The target was an archaeal DUF4258 domain-containing protein.

Target sequence: MNIRLSQETPKGKYLEVDCENQLVQIIFTWHSLDAIEDYEMTLENILNYLLYPEEVVKGHANRYIAHRRLNHHLARVVYEYDGRNVIVITFYISYVNRYFREGKYEDKILS

Starting nanobody (each chain numbered sequentially, without an antibody scheme): DVQLVESGGGLVQPGGSLRLSCAASESLSTFFAMAWYRQGPGEQRELVAVIITRRVTVYADSVKGRFTISRDNAKNMVYLLMSNLRPEDTAVYYCNRLDQEPWGQGTQVTVSS

Here is the predicted structure of the unmutated complex.
């Protein structure tokens, strides 16, 4: 993947990312940027998890969660999609056993 | 506004196959996710399959193992290959950008002996 454009906006950081001949428009909310920093991760780390997840599960309301395993931990990228922009709401890391068991159970709709 | 045109529906016998197609008025390379939905008579529209980028696919339990969603960015098309069709698959099928306006007119699939 390759970041073509990065801009600050009132909502957060707007990116245009080339991914396998697709142009993906992404907004990182200011909250999500703070979460990434708190976990001492890079924006490119989160983009990798968002664009190349091992599974996607449906969260509450209009939210989706991209999962990526990191050893015994699970990276969880929470986002919404409005048909044009991917809006990254937050990010956090959990233990695989806690949510991967739920992810296995919840693969019915998104995986 | 993005326009979506579904086609490929028809009448088919139980156990048969159909391939549905969806053409978009904009390049598919700009859509993170595409989905197929269906709506039977008097029913709410339900999610059938999702493709995220070109790699991750997710299916409703009722169609898993029988239906395959795919996309061809060069042809600007999304497909739903339906196999081993059953009468309960009878519905109007819609492609969409994951529950976003506008919706197309859909394509009718009727499974009947």
């Amino acid at each position: 993947m390759n970041i073509r454009l990065s801009q600050e906006t009132p909502k957060g950081k707007y990116l245009e990312v080339d991914c396998e001949n697709q142009l993906v428009q992404i907004i990182f909310t200011w909250h999500s940027l703070d979460a990434i920093e708190d976990y001492e991760m890079t924006l490119e780390n989160i983009l990798n998890y968002l664009l190349y997840p091992e599974e996607v599960v449906k969260g509450h309301a209009n939210r989706y969660i991209a999962h990526r395993r990191l050893n015994h931990h699970l990276a969880r990228v929470v986002y919404e999609y409005d048909g044009r922009n991917v809006i990254v709401i937050t990010f956090y890391i959990s233990y695989v056993n806690r949510y991967f068991r739920e992810g296995k159970y919840e693969d019915k709709i998104l995986s | 506004d993005v326009q979506l045109v579904e086609s490929g529906g028809g009448l088919v016998q139980p156990g048969g196959s159909l391939r549905l197609s969806c053409a978009a008025s904009e390049s598919l390379s700009t859509f993170f996710a595409m989905a197929w939905y269906r709506q039977g008579p008097g029913e709410q529209r339900e999610l059938v399959a999702v493709i995220i980028t070109r790699r991750v696919t997710v299916y409703a339990d009722s169609v898993k193992g029988r239906f395959t969603i795919s996309r061809d960015n060069a042809k600007n098309m999304v497909y739903l290959l339906m196999s081993n069709l059953r009468p309960e698959d009878t519905a109007v099928y819609y492609c969409n950008r994951l529950d976003q306006e506008p919706w197309g007119q859909g394509t009718q699939v009727t499974v009947s002996s």

All structures and outcomes were computed predictions, not laboratory measurements.

## Round 1: S29R

With S29R, the nanobody was predicted to be a tighter partner for the target. In CDR1, serine had rested against target Q22 and formed a main-chain hydrogen bond with L23. Arginine kept that bond and reached target N21, hydrogen bonding to its side chain and backbone, which plausibly explained the gain. Binder R54 also gained a bond to the target E20 backbone, while binder V58 left target L110. The variant became the parent sequence.

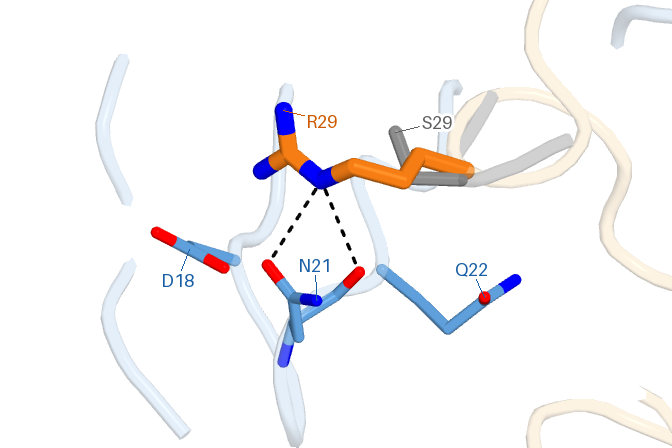
S29R near target D18, N21 and Q22, with the old side chain gray, the new one orange and target residues blue. Each close-up shows one of several predicted models, with close polar atoms joined by dashes; some don't hold up in repeat predictions, and the text doesn't count them.

## Round 2: T30W

The T30W variant was expected to bind less avidly than the parent sequence. This CDR1 threonine had only grazed target L23 and R84, whereas tryptophan packed against L23 and Q25. However, binder R29 and R54 lost their bonds to the target backbone at N21 and E20, suggesting that the bulky ring disturbed its surroundings. T30 was retained.

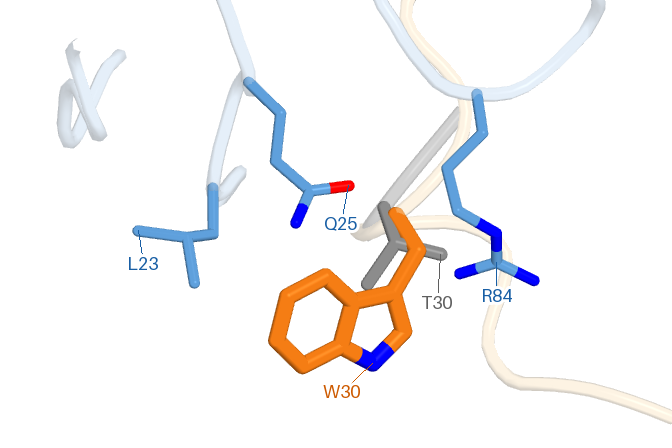
T30W with target L23, Q25 and R84.

## Round 3: F32Y

After F32Y, the modelled binding was looser. The CDR1 phenylalanine had sat among hydrophobic target residues V24, L50, L51, Y79, Y81 and V86. Tyrosine added a hydrogen bond to Y79 but lost L50 and L51, although binder T53 picked up the latter. A hydroxyl probably suited this nonpolar site poorly, and F32 was kept.

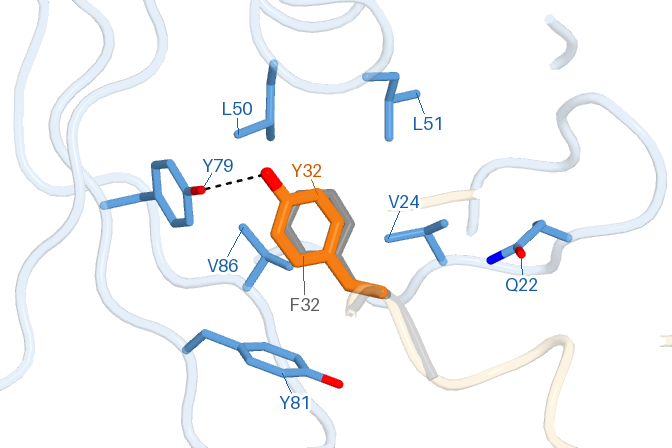
F32Y among target Q22, V24, L50, L51, Y79, Y81 and V86.

## Round 4: V50S

The predicted effect of V50S was much weaker binding. This CDR2 valine had made no persistent target contact in the parent sequence, yet the serine variant could not be placed reliably on the target. Contacts did not explain the result; valine may have supported the nanobody's own structure. The substitution was discarded.

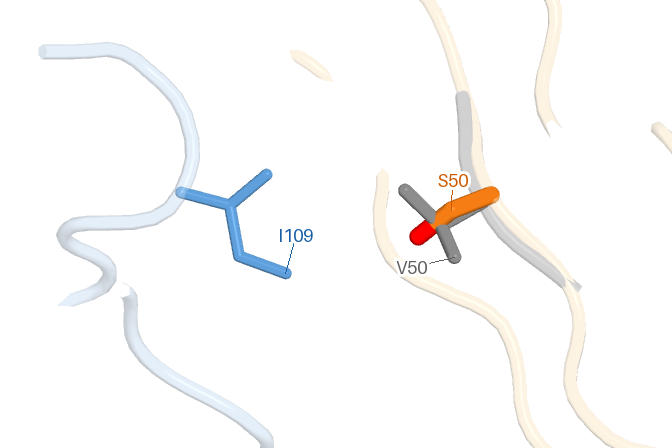
V50S near target I109, with the variant laid onto the earlier design's pose.

## Round 5: D99N+Q100A

Set against the parent sequence, D99N+Q100A held a large advantage in predicted binding. In CDR3, D99 had lacked a stable contact, while Q100 had hydrogen bonded to the target Y81 backbone and packed against D82. N99 now took over the Y81 bond and touched target N62, leaving A100 only marginally in contact. Binder L98 gained a main-chain bond with target G83, and binder V58 met target V56, although binder E26 lost its salt bridge to target R84.

Removing a negative charge near target D82 may have helped, but the two substitutions' contributions could not be separated. Both were carried forward.

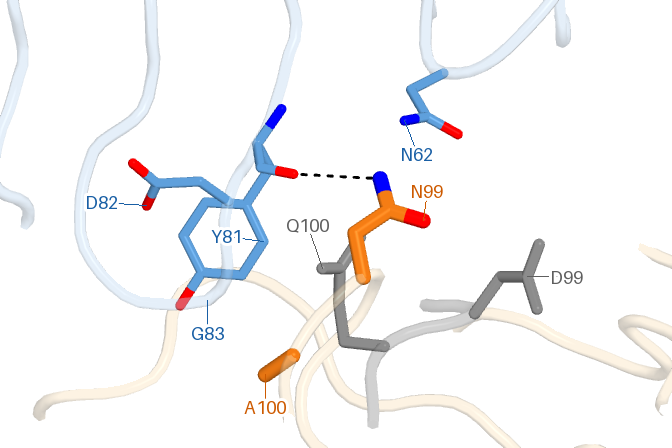
D99N+Q100A with target N62, Y81, D82 and G83.

## Round 6: V50L+A100V

With V50L+A100V, the target was predicted to find the nanobody a far looser partner. Leucine turned a glancing contact with target Y64 into packing, while V100, like alanine, only brushed target D82 and G83. The bond from binder L98 to G83 disappeared, as did packing of binder N99 on target N62 and binder L47 on target K58. Added bulk at either position could have been responsible, and neither substitution was kept.

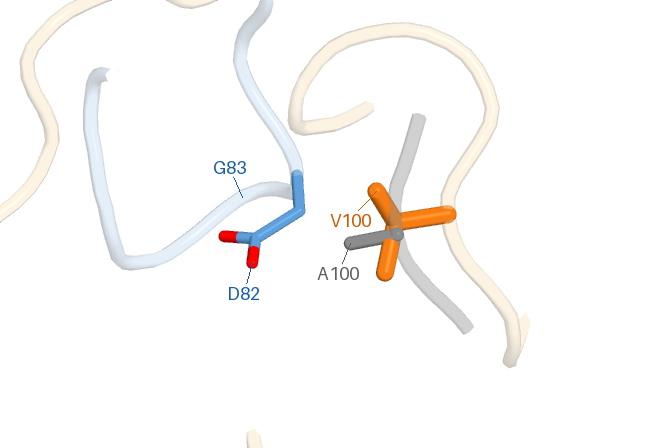
A100V beside target D82 and G83.

## Round 7: R55T+R97L

The R55T+R97L variant was expected to bind far less avidly than the parent sequence. In CDR2, R55 had formed a salt bridge with target E20 and packed against Y52; threonine did neither. In CDR3, leucine still lay against target G83 but could not reproduce the hydrogen bond from R97 to its backbone. The nanobody shifted, gaining F32 packing on target L51 but losing contacts at binder R29, I52 and L98. Either arginine's loss could have mattered, and both were retained.

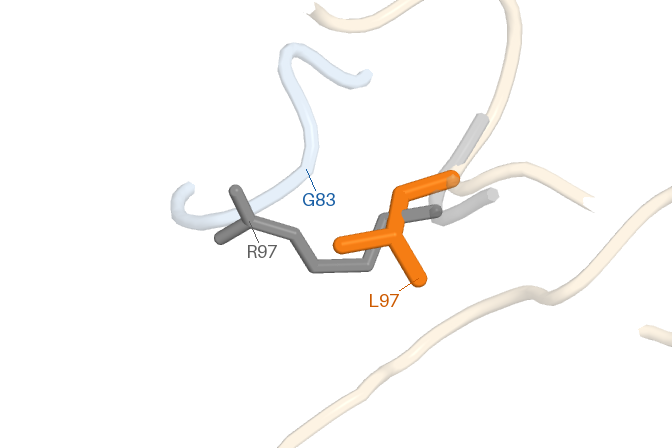
R97L beside target G83.

## Round 8: F32V

After F32V, predicted binding was much looser. Phenylalanine had packed against target V24, Y79, Y81 and V86, whereas the valine variant had no reliable binding position. Valine was presumably too small to fill this site, so hydrophobicity alone seemed insufficient. The parent sequence stood.

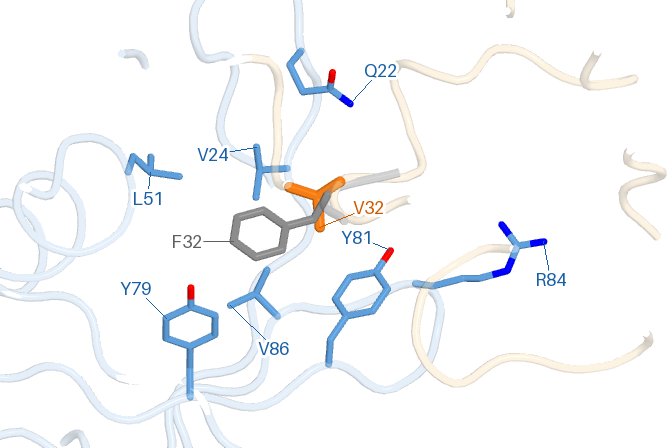
F32V among target Q22, V24, L51, Y79, Y81, R84 and V86.

## Round 9: V58L

The computed effect of V58L was stronger binding. This CDR2 valine had packed against target V56 alone, and the longer leucine reached target Y64 as well. The broader hydrophobic contact apparently outweighed the loss of packing between binder L47 and target K58. V58L joined the parent sequence.

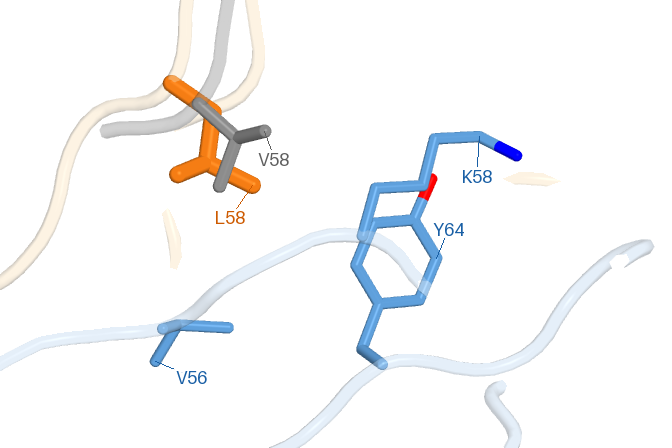
V58L with target V56, K58 and Y64.

## Round 10: A33W

Between A33W and the parent sequence, predicted binding strongly favored the parent. The CDR1 alanine had fitted against target Y81, and no dependable arrangement of the complex emerged with tryptophan. There was probably too little room for so large a ring, and A33 was kept.

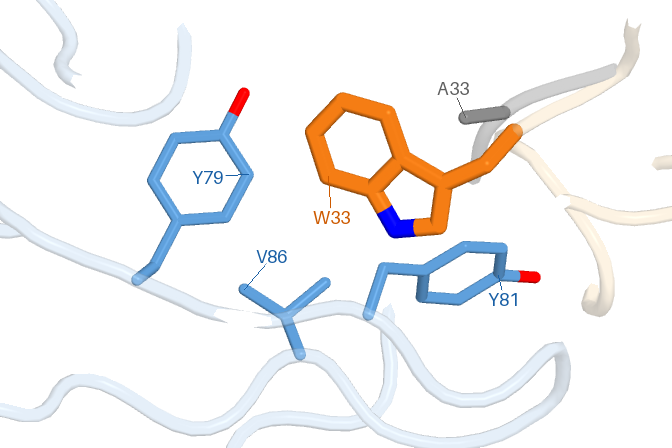
A33W near target Y79, Y81 and V86, with the variant laid onto the earlier design's pose.

## Round 11: F32Y

Introduced into the updated parent sequence, F32Y was predicted to make a far looser partner. The nanobody moved on the target, and tyrosine retained none of phenylalanine's contacts with target V24, Y79, Y81 and V86. Binder R55 also lost target E20 and Y52. The penalty exceeded that in round 3, again suggesting that the site tolerated a hydroxyl poorly. The variant was dropped.

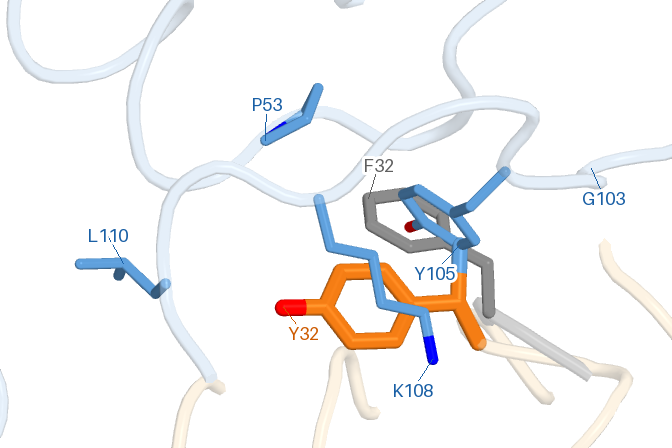
F32Y with target P53, G103, Y105, K108 and L110, with the old binder laid onto the new pose.

## Round 12: N99R

The N99R variant was expected to bind much less avidly than the parent sequence. Arginine packed against target N62 and D82 but gave up asparagine's hydrogen bond to the Y81 backbone, and formed no salt bridge in return. A short, neutral amide seemed better matched to this CDR3 position, and N99 was retained.

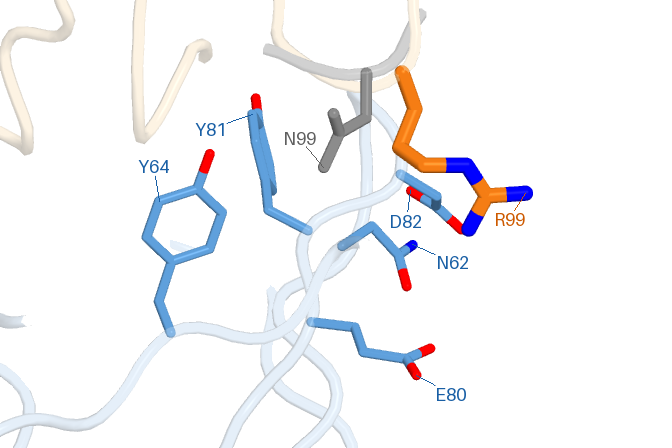
N99R with target N62, Y64, E80, Y81 and D82.

## Round 13: R97G

After R97G, the modelled binding was far looser. Arginine had packed against target G83 and hydrogen bonded to its backbone, whereas glycine made only fleeting contact with Y81 and G83. Binder N99 also lost its bond to target Y81, suggesting that R97 helped hold CDR3 in place. The substitution was not adopted.

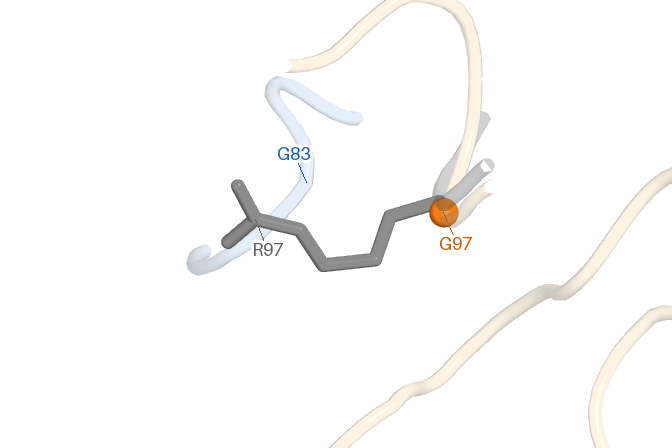
R97G beside target G83.

## Round 14: R29S+L58V

The predicted effect of R29S+L58V, which restored two starting residues, was much weaker binding. In the parent sequence, R29 had by then formed a salt bridge with target D18, despite lying near the positively charged target R4. Serine lost that bridge but kept the main-chain bond with target L23, and valine lost contact with target Y64. The result agreed with rounds 1 and 9, though it did not apportion the loss. R29 and L58 stayed.

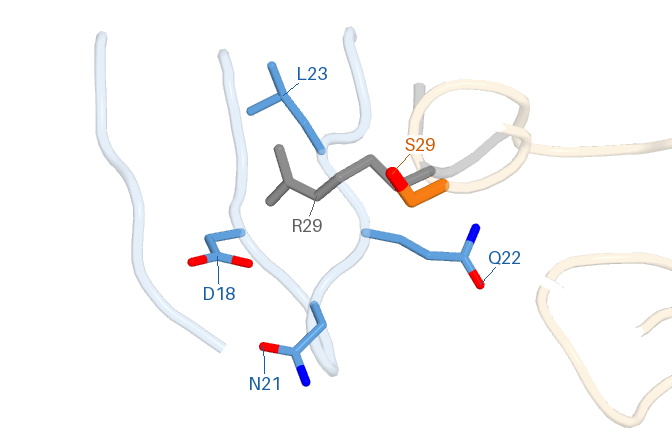
R29S with target D18, N21, Q22 and L23.

## Round 15: L28Y

Compared with L28Y, the parent sequence had a large advantage in predicted binding. This CDR1 leucine had only skimmed target Q22, and tyrosine made no lasting contact. So small a change in contacts did not account for the drop, although an altered loop shape might have. L28 was kept.

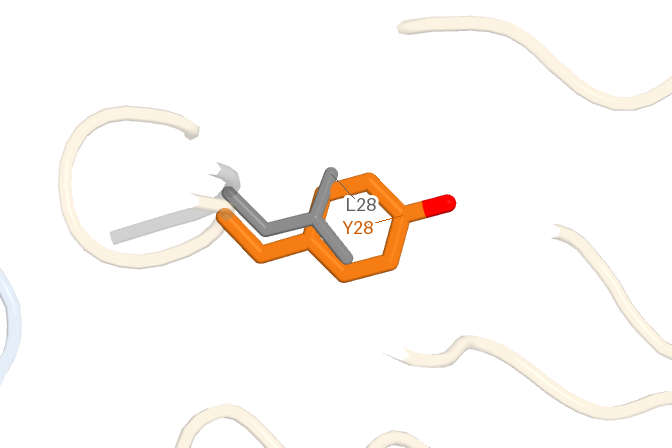
L28Y, with no target residue close enough to be drawn.

## Round 16: R54D

With R54D, the nanobody was predicted to be an essentially unchanged partner. This CDR2 arginine had lain at the fringe of target E20 and Q22. Aspartate placed a like charge near E20, while binder framework residue N73 gained a hydrogen bond to the target N21 backbone. These effects may have offset each other, or the position may have mattered little. The parent sequence was retained.

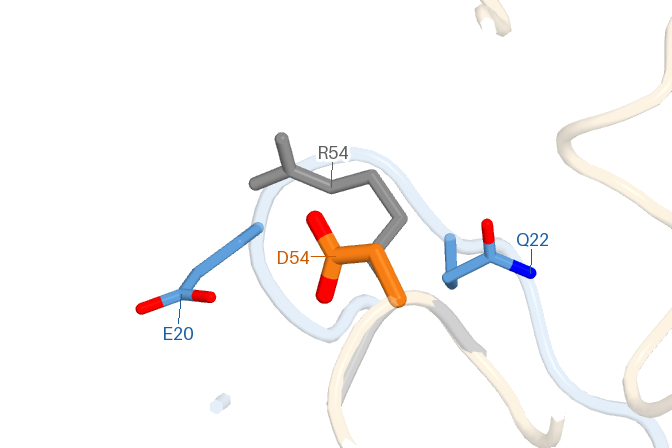
R54D near target E20 and Q22.

## Final design and target preferences

The best design, reached in round 9, carried S29R+V58L+D99N+Q100A. It had a confidently modelled interface and was predicted to bind far better than the starting nanobody.

Final sequence: DVQLVESGGGLVQPGGSLRLSCAASESLRTFFAMAWYRQGPGEQRELVAVIITRRVTLYADSVKGRFTISRDNAKNMVYLLMSNLRPEDTAVYYCNRLNAEPWGQGTQVTVSS

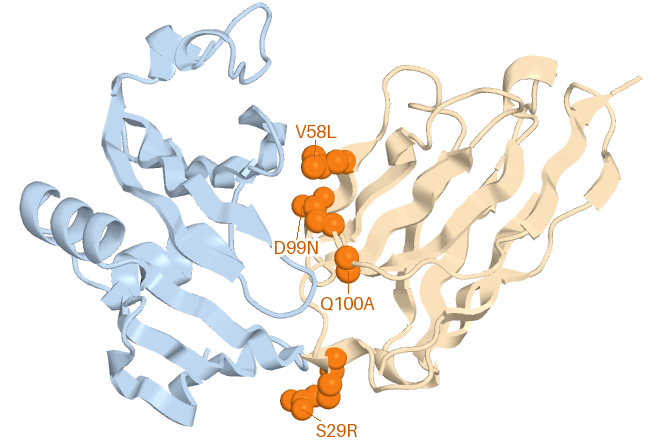
The final complex, with the target pale blue, the binder pale orange and side chains differing from the start as orange spheres.

The predictions favored a hydrophobic center built around target Y81. Binder position 32 called for phenylalanine against target V24, Y79, Y81 and V86, with a small alanine beside it at 33. Leucine at binder position 58 bridged target V56 and Y64, alongside binder I52 and V56 on target V56, and binder L98 on target Y64 and Y81.

Around this center, the models favored polar side chains able to reach specific partners: binder R29 toward target D18 or N21, R97 toward the target G83 backbone, and N99, accompanied by A100, toward the target Y81 backbone. Binder R55 paired with target E20, although its contribution was never isolated.

The predictions argued against tyrosine or valine at binder position 32, large aromatic residues at 28, 30 and 33, glycine at 97 and arginine at 99. Binder L28 and V50 appeared worth preserving despite their sparse contacts, and new packing was generally a poor trade when it cost hydrogen bonds to the target backbone.